Edits to an antibody Fv against bacterial NusG

Target, the transcription termination/antitermination protein NusG: MSKWYAVCTLPGREEKVGLELQNRINSKSMQDVITNVFIPTEEVMEIRRGEKRIVKRNLFPGYILVKMKWSEEGRLLIKETSGTIKFAGSNNEPAPLEDDEVEKILQVVEKRREKPQSKSVFEKGERVKIIEGPFVSLEGIVGELNPEKGKLQVMISIFGRETPVELECWQVESI

Starting Fv: VH: QVQLVQSGAEVKKPGASVKVSCKASGYTDPNYEVHWVRQAPGQGLEWMGEIYFLVNLINYNEKFKSRVTMTRDTSTSTVYMELSSLRSEDTAVYYCARRDPYSNDYLWGQGTTVTVSS VL: DIQMTQSPSSLSASVGDRVTITCRASQGISYGLAWYQQKPGKAPKLLIYSASTLQTGVPSRFSGSGSGTDFTFTISSLQPEDIATYYCQQLYPSPRTFGQGTKLEIK

This is the structural model for those sequences.
């Protein structure tokens, strides 16, 4: 029965290792044993000097996911691939991911490809400047955050009154 | 502000187990990794393992020979580290640390002192 | 497992001095090394990852170099706020081993 396993690599080497692994699977005709090589990524909105950019980042830096029937042949192919270190878990007991855990990963990847999020950029109480939308150029204080939906609340002053406004994370930048 | 709040200090006898909790307070993205690091009195840092919160992806330091178990409870935003078969050399401050995936900085808990004495 | 040996274990220097700390891995770890600063009573702070990449917000007086087994951390001009203990950590396969630390003091 095929299960998902995490394979450790150096952070930043995941794509290169994944490509090499796929090439070795193909050249040794092991597609029936190792059926998938998957490197989960997310798209993140960054704001620099008023410019928004979408960058692609690994969800699990230093890991690639492989779906395989556990076998000595498959294990050796992966171990012998340049850039792999070990299977995640214990040395003697690789810990497969459950199918529902992998489904969560796939849902996160699909959701964030459609709606990139700004992650770890803002904290409650932080001063920000609005760079897009009807409130552009106003400054405010970050209130409640909803990073799952890519949103935050900013307290701004309108006619001398503090007013909460819900914004997308990409509409603001830190001051 | 996001903070990691750890459970309180523990005093244990040799052979017992201890379970330290680490709760994220405030908002957090569910995709983060939590590391457990300990520091014995007057000593350096020792990495114990890591667990991802989004999924149960775990990697242990083999030095502990399965004495350490890491779990998470997604409903309470809490990660646990349990260390069994305690010895006097396990006396240390135990930290949880969440890695910020974009800045690569760590958000550290306040530490939990575990004292193992007879 | 991979052992990380830092040198020296302690160091005293004056403000403005160049400070160098080394870290040696018992096996090749390519560029999989990080440097941390820990001030008394505080949690560690990441300064450098991938041997030489400065973390965002870290002053440029900090630098790192090396690959394979031999790594160097440098403070180009020591400042009073740099009093701390410094650790290397290898990020290659489990365990992610720390060095034993280098305590830095100002004369």
């Amino acid at each position: 029965m095929s299960k998902w396993y995490a394979v450790c690599t150096l952070p930043g080497r995941e794509e290169k290792v994944g490509l090499e692994l796929q090439n070795r699977i193909n050249s040794k005709s092991m597609q029936d044993v190792i059926t998938n090589v998957f490197i989960p990524t997310e798209e993140v909105m960054e704001i620099r000097r008023g410019e928004k950019r979408i960058v692609k980042r690994n969800l699990f830096p230093g890991y690639i996911l492989v779906k395989m029937k556990w076998s000595e042949e498959g294990r050796l192919l992966i171990k012998e691939t340049s850039g792999t270190i070990k299977f995640a878990g214990s040395n003697n007991e690789p810990a497969p991911l459950e199918d529902d855990e992998v489904e969560k990963i796939l849902q996160v990847v699909e959701k964030r490809r459609e709606k990139p999020q700004s992650k770890s950029v803002f904290e409650k109480g932080e001063r920000v400047k609005i760079i897009e939308g009807p409130f552009v150029s106003l400054e405010g204080i970050v209130g409640e955050l909803n990073p799952e939906k890519g949103k935050l609340q900013v307290m701004i002053s309108i006619f001398g009154r503090e007013t909460p406004v819900e914004l997308e994370c990409w509409q603001v930048e830190s001051i | 502000q996001v903070q990691l709040v750890q459970s309180g200090a523990e005093v244990k006898k040799p052979g017992a187990s201890v379970k330290v909790s680490c709760k994220a307070s405030g908002y957090t993205d569910p995709n983060y990794e939590v590391h457990w690091v300990r520091q014995a009195p007057g000593q350096g840092l020792e990495w114990m393992g890591e667990i991802y919160f989004l999924v149960n992806l775990i990697n242990y330091n083999e030095k502990f020979k399965s004495r350490v178990t890491m779990t998470r409870d997604t409903s309470t935003s809490t990660v646990y580290m349990e260390l069994s078969s305690l010895r006097s050399e396990d006396t240390a401050v135990y930290y949880c640390a969440r890695r910020d995936p974009y800045s690569n900085d760590y958000l550290w808990g306040q530490g939990t002192t575990v004292t193992v004495s007879s | 497992d991979i052992q990380m040996t830092q040198s020296p274990s302690s160091l005293s220097a004056s403000v403005g001095d160049r400070v160098t700390i080394t870290c040696r891995a018992s096996q090749g770890i390519s560029y999989g090394l990080a440097w941390y600063q820990q001030k008394p009573g505080k949690a560690p702070k990441l300064l450098i990852y991938s041997a030489s990449t400065l973390q965002t917000g870290v002053p440029s007086r900090f630098s790192g170099s090396g690959s394979g087994t031999d790594f160097t951390f440098t403070i180009s001009s020591l400042q009073p706020e740099d009093i701390a203990t410094y650790y290397c950590q290898q990020l290659y396969p489990s365990p992610r081993t720390f060095g034993q630390g280098t305590k830095l003091e100002i004369k």

The site combines strand residues (Ala6, Tyr63, Ile85, Lys86), loops (Leu10, Leu59, Phe60, Gly89) and a helical face from Glu101 to Arg112. Binder residues carry H: or L: for the heavy or light chain, target residues have no prefix, and numbering is sequential along each chain. Nothing here is measured: all structures and effects on binding are model predictions. Each mutant is compared with the parent, the best design so far.

1. H:Y52Q with L:G32Y gives a better predicted binder. In CDR-L1, glycine only grazes Leu10, whereas tyrosine packs against Leu10 and Pro11 and hydrogen-bonds to the Pro11 backbone. In CDR-H2, glutamine gives up most of the old ring's contact with Phe60 and Tyr63. The pose shifts, bringing H:Pro101 onto Pro61. The new tyrosine plausibly drives the gain, though neither edit is tested alone. Both carry forward.

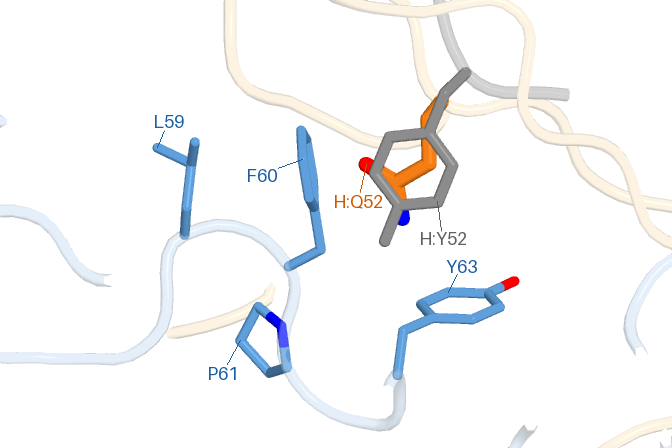
H:Y52Q near Phe60 and Tyr63, with the old side chain gray, the new one orange and target residues blue. Throughout, dashed lines are the polar contacts of just the one model drawn; only those that persist from model to model count as bonds in the text.

2. H:T28K with H:D29L leaves predicted binding about the same. H:Asp29 loses its salt bridges to Arg112 and Lys119, and neither new CDR-H1 side chain finds a steady partner. These bridges may be worth little, as is common for exposed ion pairs. The parent stays.

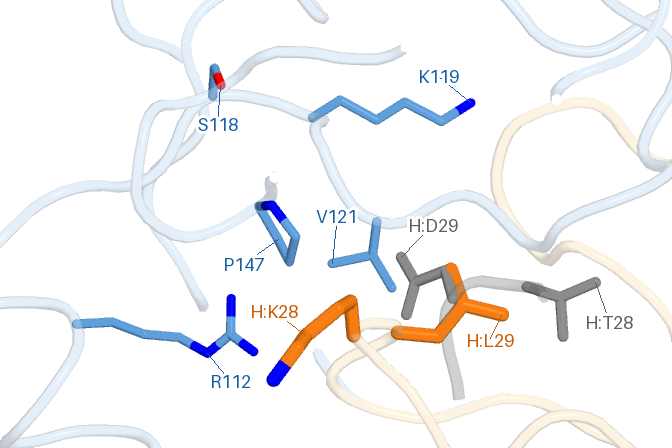
H:T28K and H:D29L with Arg112, Lys119 and Val121.

3. L:Y32G with L:P93K is strongly disfavored by the calculation. No reliable pose emerges, so only the parent's contacts offer clues. Glycine removes the ring lying on Leu10 and Pro11, while lysine puts a charge where CDR-L3 meets nonpolar Leu10 and Ile85. Either could be costly, and both are dropped.

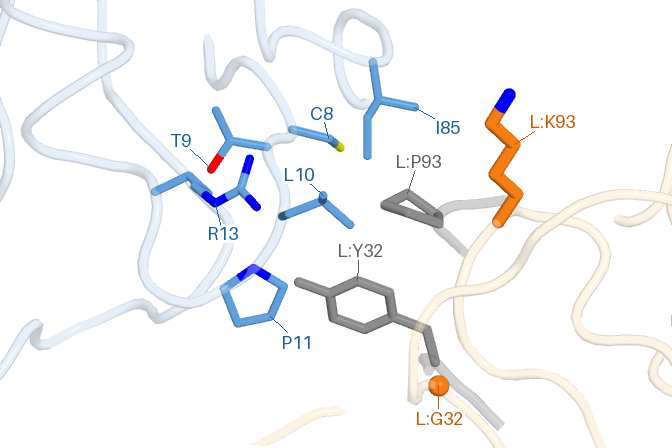
L:Y32G and L:P93K with Leu10, Pro11 and Ile85.

4. H:L57I with L:Y92L is expected to enhance affinity. Isoleucine keeps leucine's contacts with Ala6, Tyr63 and Leu97. L:Leu92 touches Leu10 and Ile85 less than tyrosine does, but neighboring L:Pro93 gains packing on Cys8. The smaller residue may let CDR-L3 settle, although the contacts do not clearly explain the gain. This mutant becomes the parent.

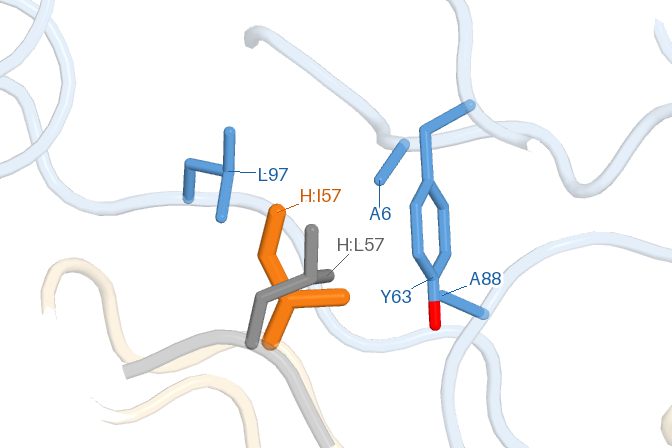
H:L57I among Ala6, Tyr63 and Leu97.

5. H:V55T with L:Y32G is predicted to bind much worse. Threonine still sits against Phe60 and Ile105, but brings a hydroxyl into a hydrophobic spot. Glycine forfeits the Pro11 packing and hydrogen bond and only brushes Leu10. The shared reversion with mutant 3 suggests that L:Tyr32 matters, without clearing the threonine. The parent is kept.

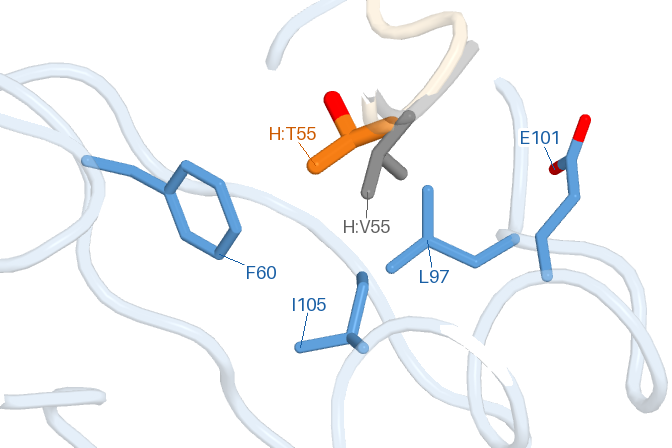
H:V55T beside Phe60 and Ile105.

6. H:I57P, H:P101F and H:Y102L together make a far poorer predicted binder, with no dependable pose. In the parent, H:Tyr102 of CDR-H3 packs against Arg57 and Pro61 and hydrogen-bonds to Glu42 and the backbone of Asn58 and Leu59. Leucine has no polar group to offer there. Phenylalanine may crowd Pro61, and proline may distort CDR-H2 where it meets Tyr63. The causes cannot be separated, and none of the edits is retained.

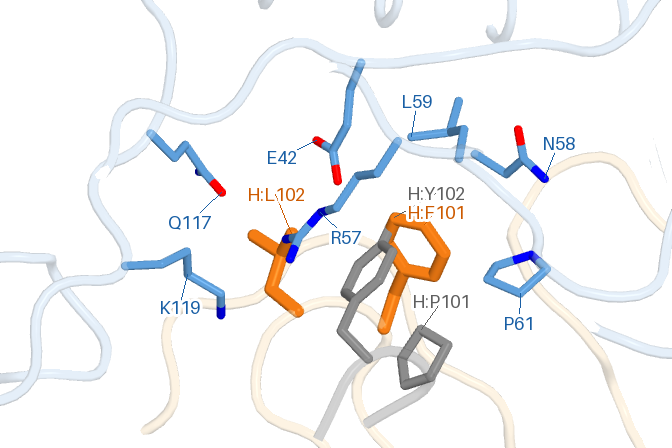
H:P101F and H:Y102L laid onto the parent's pose, near Arg57, Asn58, Leu59 and Pro61.

7. H:N56V with L:S94T is expected to reduce affinity sharply. The backbone hydrogen bond from H:Asn56 to Glu101 disappears, and valine makes only faint contact in return. L:Thr94 gains a hydrogen bond to Lys86, but L:Tyr32 loses its packing on Leu10. A β-branched residue may suit this part of CDR-H2 poorly, though either edit could be responsible. The parent stands.

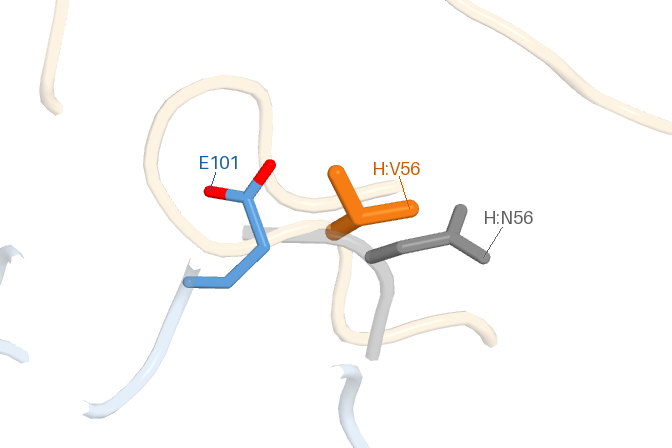
H:N56V beside Glu101.

8. H:P30Y with H:Y102E is predicted to bind far worse. Glutamate forms a salt bridge with Arg57 but loses tyrosine's hydrogen bonds and its packing on Pro61. The pose shifts, the H:Asp29 bridge to Arg112 breaks, and H:Tyr30 merely skims Phe135. One ion pair seems a poor substitute for the ring's many contacts, although losing the proline may contribute. Both edits are discarded.

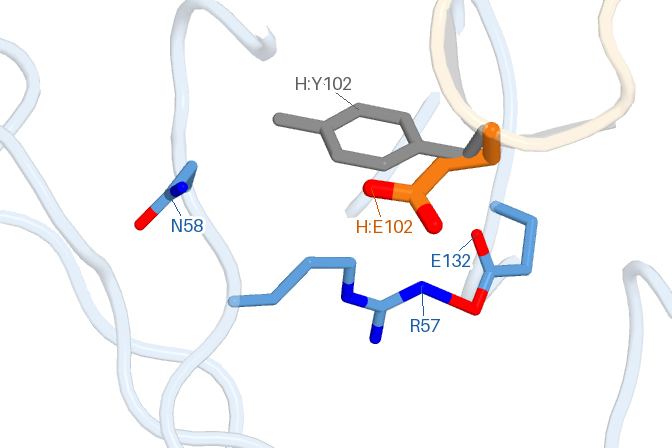
H:Y102E near Arg57 and Asn58, with the parent laid onto the new pose.

9. H:T28E, H:L54S and H:V55R are heavily disfavored as a set, and the model cannot place the mutant with confidence. H:Thr28 has little contact to lose, but the parent's H:Leu54 and H:Val55 cover Phe60, Ile105 and Val108. Serine probably leaves that hydrophobic patch bare, while arginine brings bulk and charge close to Lys104. The parent is unchanged.

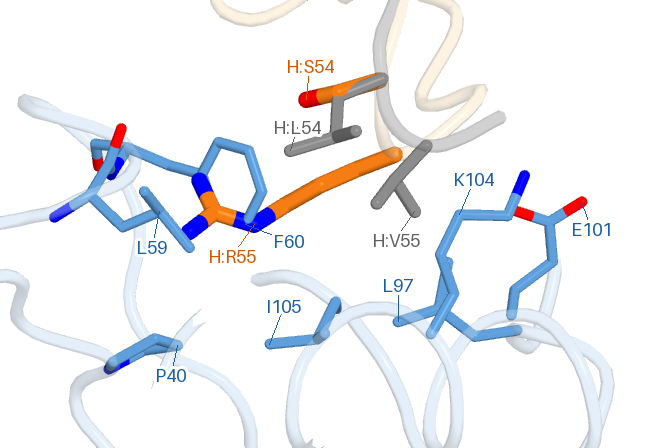
H:L54S and H:V55R laid onto the parent's pose, near Phe60, Lys104 and Ile105.

10. H:I57F with L:S94F gives a poorer predicted binder. Both rings add contacts: H:Phe57 reaches Phe60 and Leu65, and L:Phe94 packs against Cys8, Ile85 and Lys86. However, the pose shifts and L:Pro93 comes off Cys8 and Ile85. The added bulk appears to displace existing packing, and neither edit is kept.

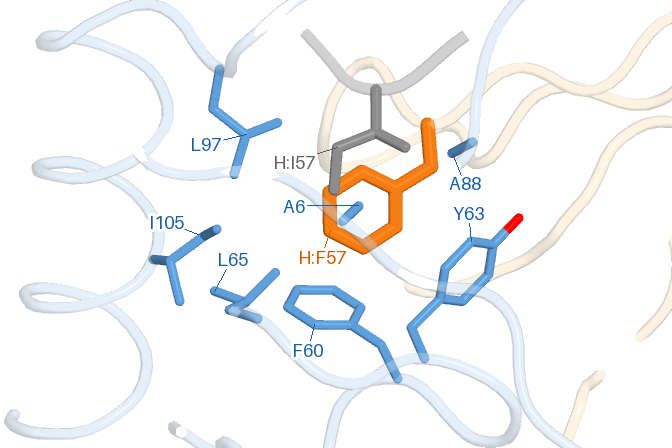
H:I57F among Ala6, Phe60, Tyr63, Leu65 and Leu97.

11. H:E33Q, L:Y32G and L:L91S together are expected to reduce affinity. Glycine again abandons Leu10 and Pro11, and H:Tyr102 loses its hold on Pro61 and the Asn58–Leu59 backbone. H:Gln33 just grazes Tyr63, while L:91 has no steady target contact before or after. The missing L:Tyr32 is the likeliest cause, though it is again accompanied by other edits. The parent remains.

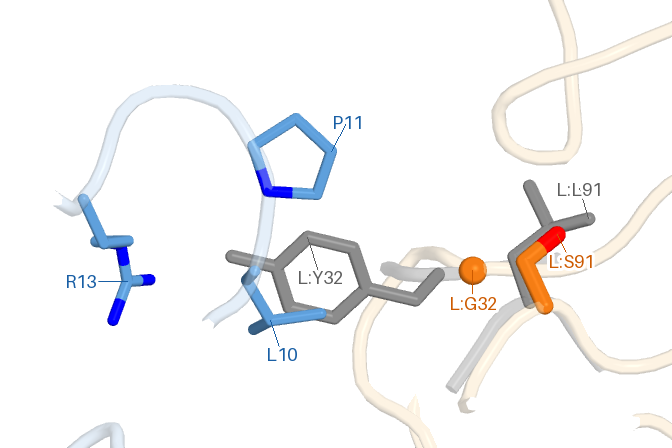
L:Y32G and L:L91S near Leu10 and Pro11.

12. H:E33Q, H:N56P and H:D100E together are favored by the calculation. Proline trades the backbone hydrogen bond to Glu101 for packing against that residue. The bond is therefore dispensable, and proline may hold the loop in a suitable shape that valine in mutant 7 does not. H:Gln33 touches Tyr63 lightly, and H:100 stays clear of the target. H:Glu50 gains a hydrogen bond to Tyr63, as it also does in the poorer mutants 7 and 11, while H:Tyr102 loses its bonds to Glu42 and Leu59. No single edit can be credited, and all three enter the parent.

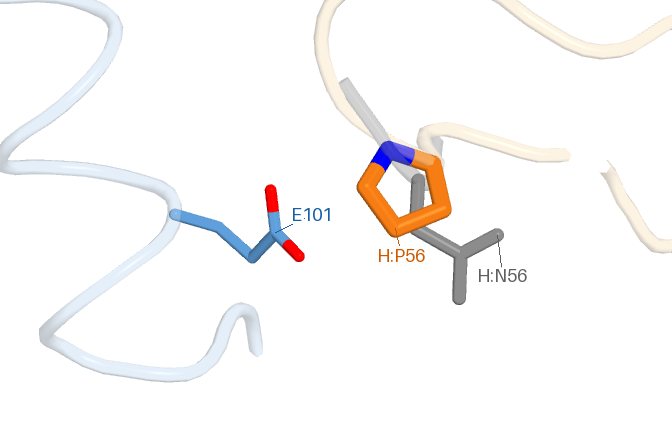
H:N56P beside Glu101.

13. H:D105K with L:P93I is predicted to bind about as well as the parent. Lysine gains a salt bridge to Glu123. Isoleucine keeps proline's packing on Ile85 but not on Cys8, and L:Tyr32 loses its hydrogen bond to Pro11. Gains and losses may cancel, and the edits are not adopted.

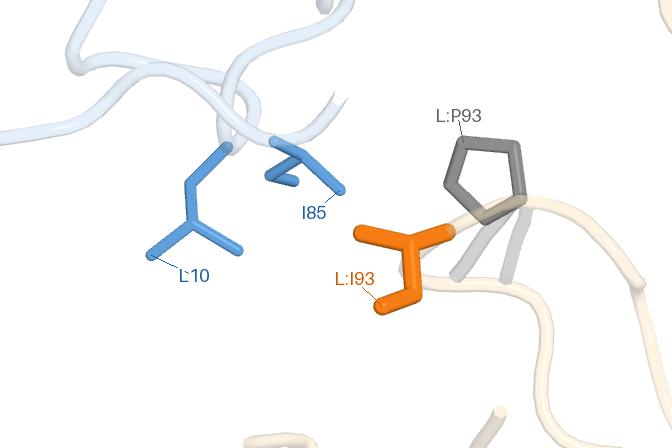
L:P93I near Leu10 and Ile85, with the parent laid onto the new pose.

14. H:I57F with H:N59W makes a much poorer predicted binder. H:Asn59 packs against Ala88 and hydrogen-bonds to Tyr63 and the Gly89 backbone. Tryptophan keeps the Tyr63 bond and spreads over Cys8, Lys86 and Phe87, but loses Gly89, while H:Phe57 again reaches Phe60 and Leu65. Elsewhere, the H:Arg72 salt bridge to Glu101 and the L:Tyr32 bond to Pro11 break. Two large rings probably overfill this surface, and the parent is retained.

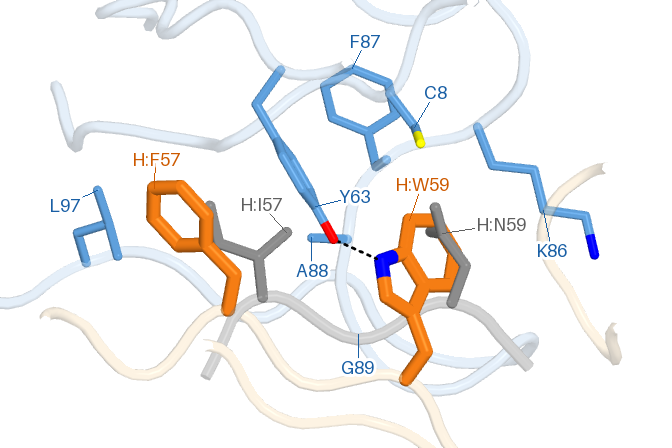
H:I57F and H:N59W with Cys8, Tyr63, Lys86, Ala88 and Gly89.

15. H:N104G with H:Y106L is predicted to bind worse. Neither CDR-H3 position has steady target contact in either design. Yet H:Asn59 leaves Tyr63, Ala88 and Gly89 and bonds to Lys86 instead. The effect is presumably indirect, perhaps through a looser CDR-H3, and the edits are set aside.

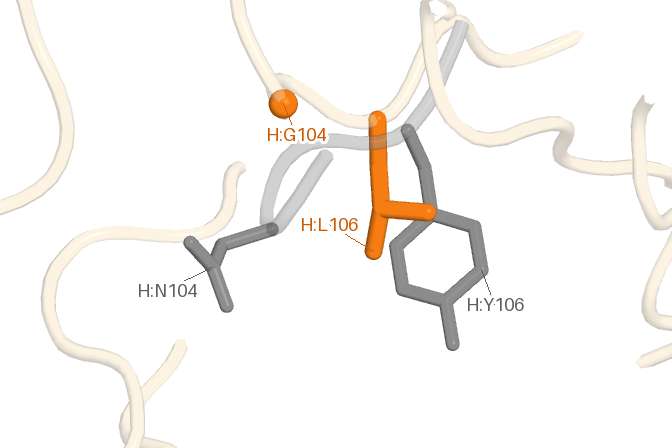
H:N104G and H:Y106L, with the parent laid onto the new pose and no target residue close enough to draw.

16. H:V34I with L:Y31K is essentially neutral in the calculation. Neither position engages the target steadily before or after, which fits the lack of change. The parent stays.

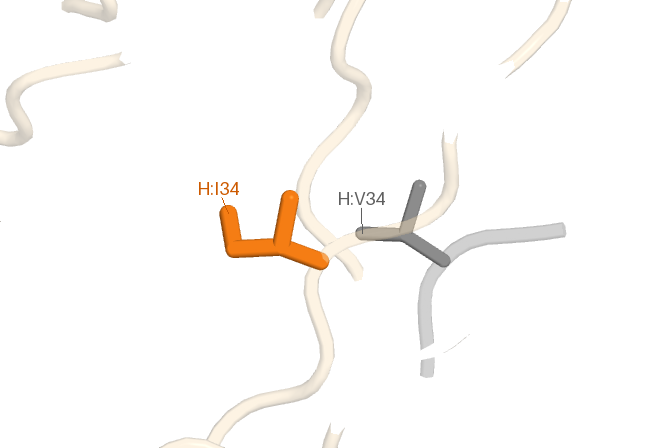
H:V34I, with no target residue close enough to draw.

The best design is mutant 12, a far better predicted binder than the start, with a confidently modelled interface. It carries H:E33Q, H:Y52Q, H:N56P, H:L57I, H:D100E, L:G32Y and L:Y92L.

Final Fv: VH: QVQLVQSGAEVKKPGASVKVSCKASGYTDPNYQVHWVRQAPGQGLEWMGEIQFLVPIINYNEKFKSRVTMTRDTSTSTVYMELSSLRSEDTAVYYCARREPYSNDYLWGQGTTVTVSS VL: DIQMTQSPSSLSASVGDRVTITCRASQGISYYLAWYQQKPGKAPKLLIYSASTLQTGVPSRFSGSGSGTDFTFTISSLQPEDIATYYCQQLLPSPRTFGQGTKLEIK

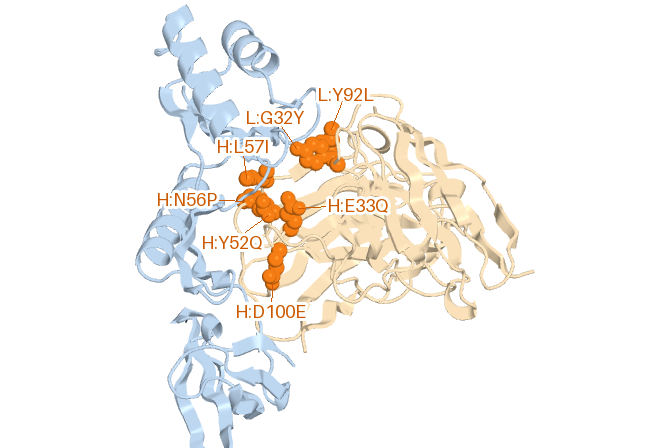
The final complex, target pale blue and binder pale orange, with side chains that differ from the start as orange spheres.

Since every edit comes with others, preferences at single positions remain inferences. The predictions favor a compact, largely nonpolar CDR-H2: leucine and valine at H:54 and H:55 over Phe60, Ile105 and Val108, proline at H:56 against Glu101, and isoleucine at H:57 on Ala6, Tyr63 and Leu97. Beside these, a small polar residue at H:59 bonds to Tyr63 and Gly89. They also favor two tyrosines that combine packing with backbone hydrogen bonds, L:Tyr32 at Leu10 and Pro11 and H:Tyr102 at Arg57, Asn58 and Pro61, along with proline or isoleucine at L:93 on Ile85.

The calculations disfavor mutants that remove either tyrosine, put polar or charged groups at H:54, H:55 or L:93, or add large aromatics at H:57, H:59 or L:94, even when contacts multiply. Peripheral salt bridges appear to matter little, while CDR-H3 residues that do not touch the target may still be needed to support the interface.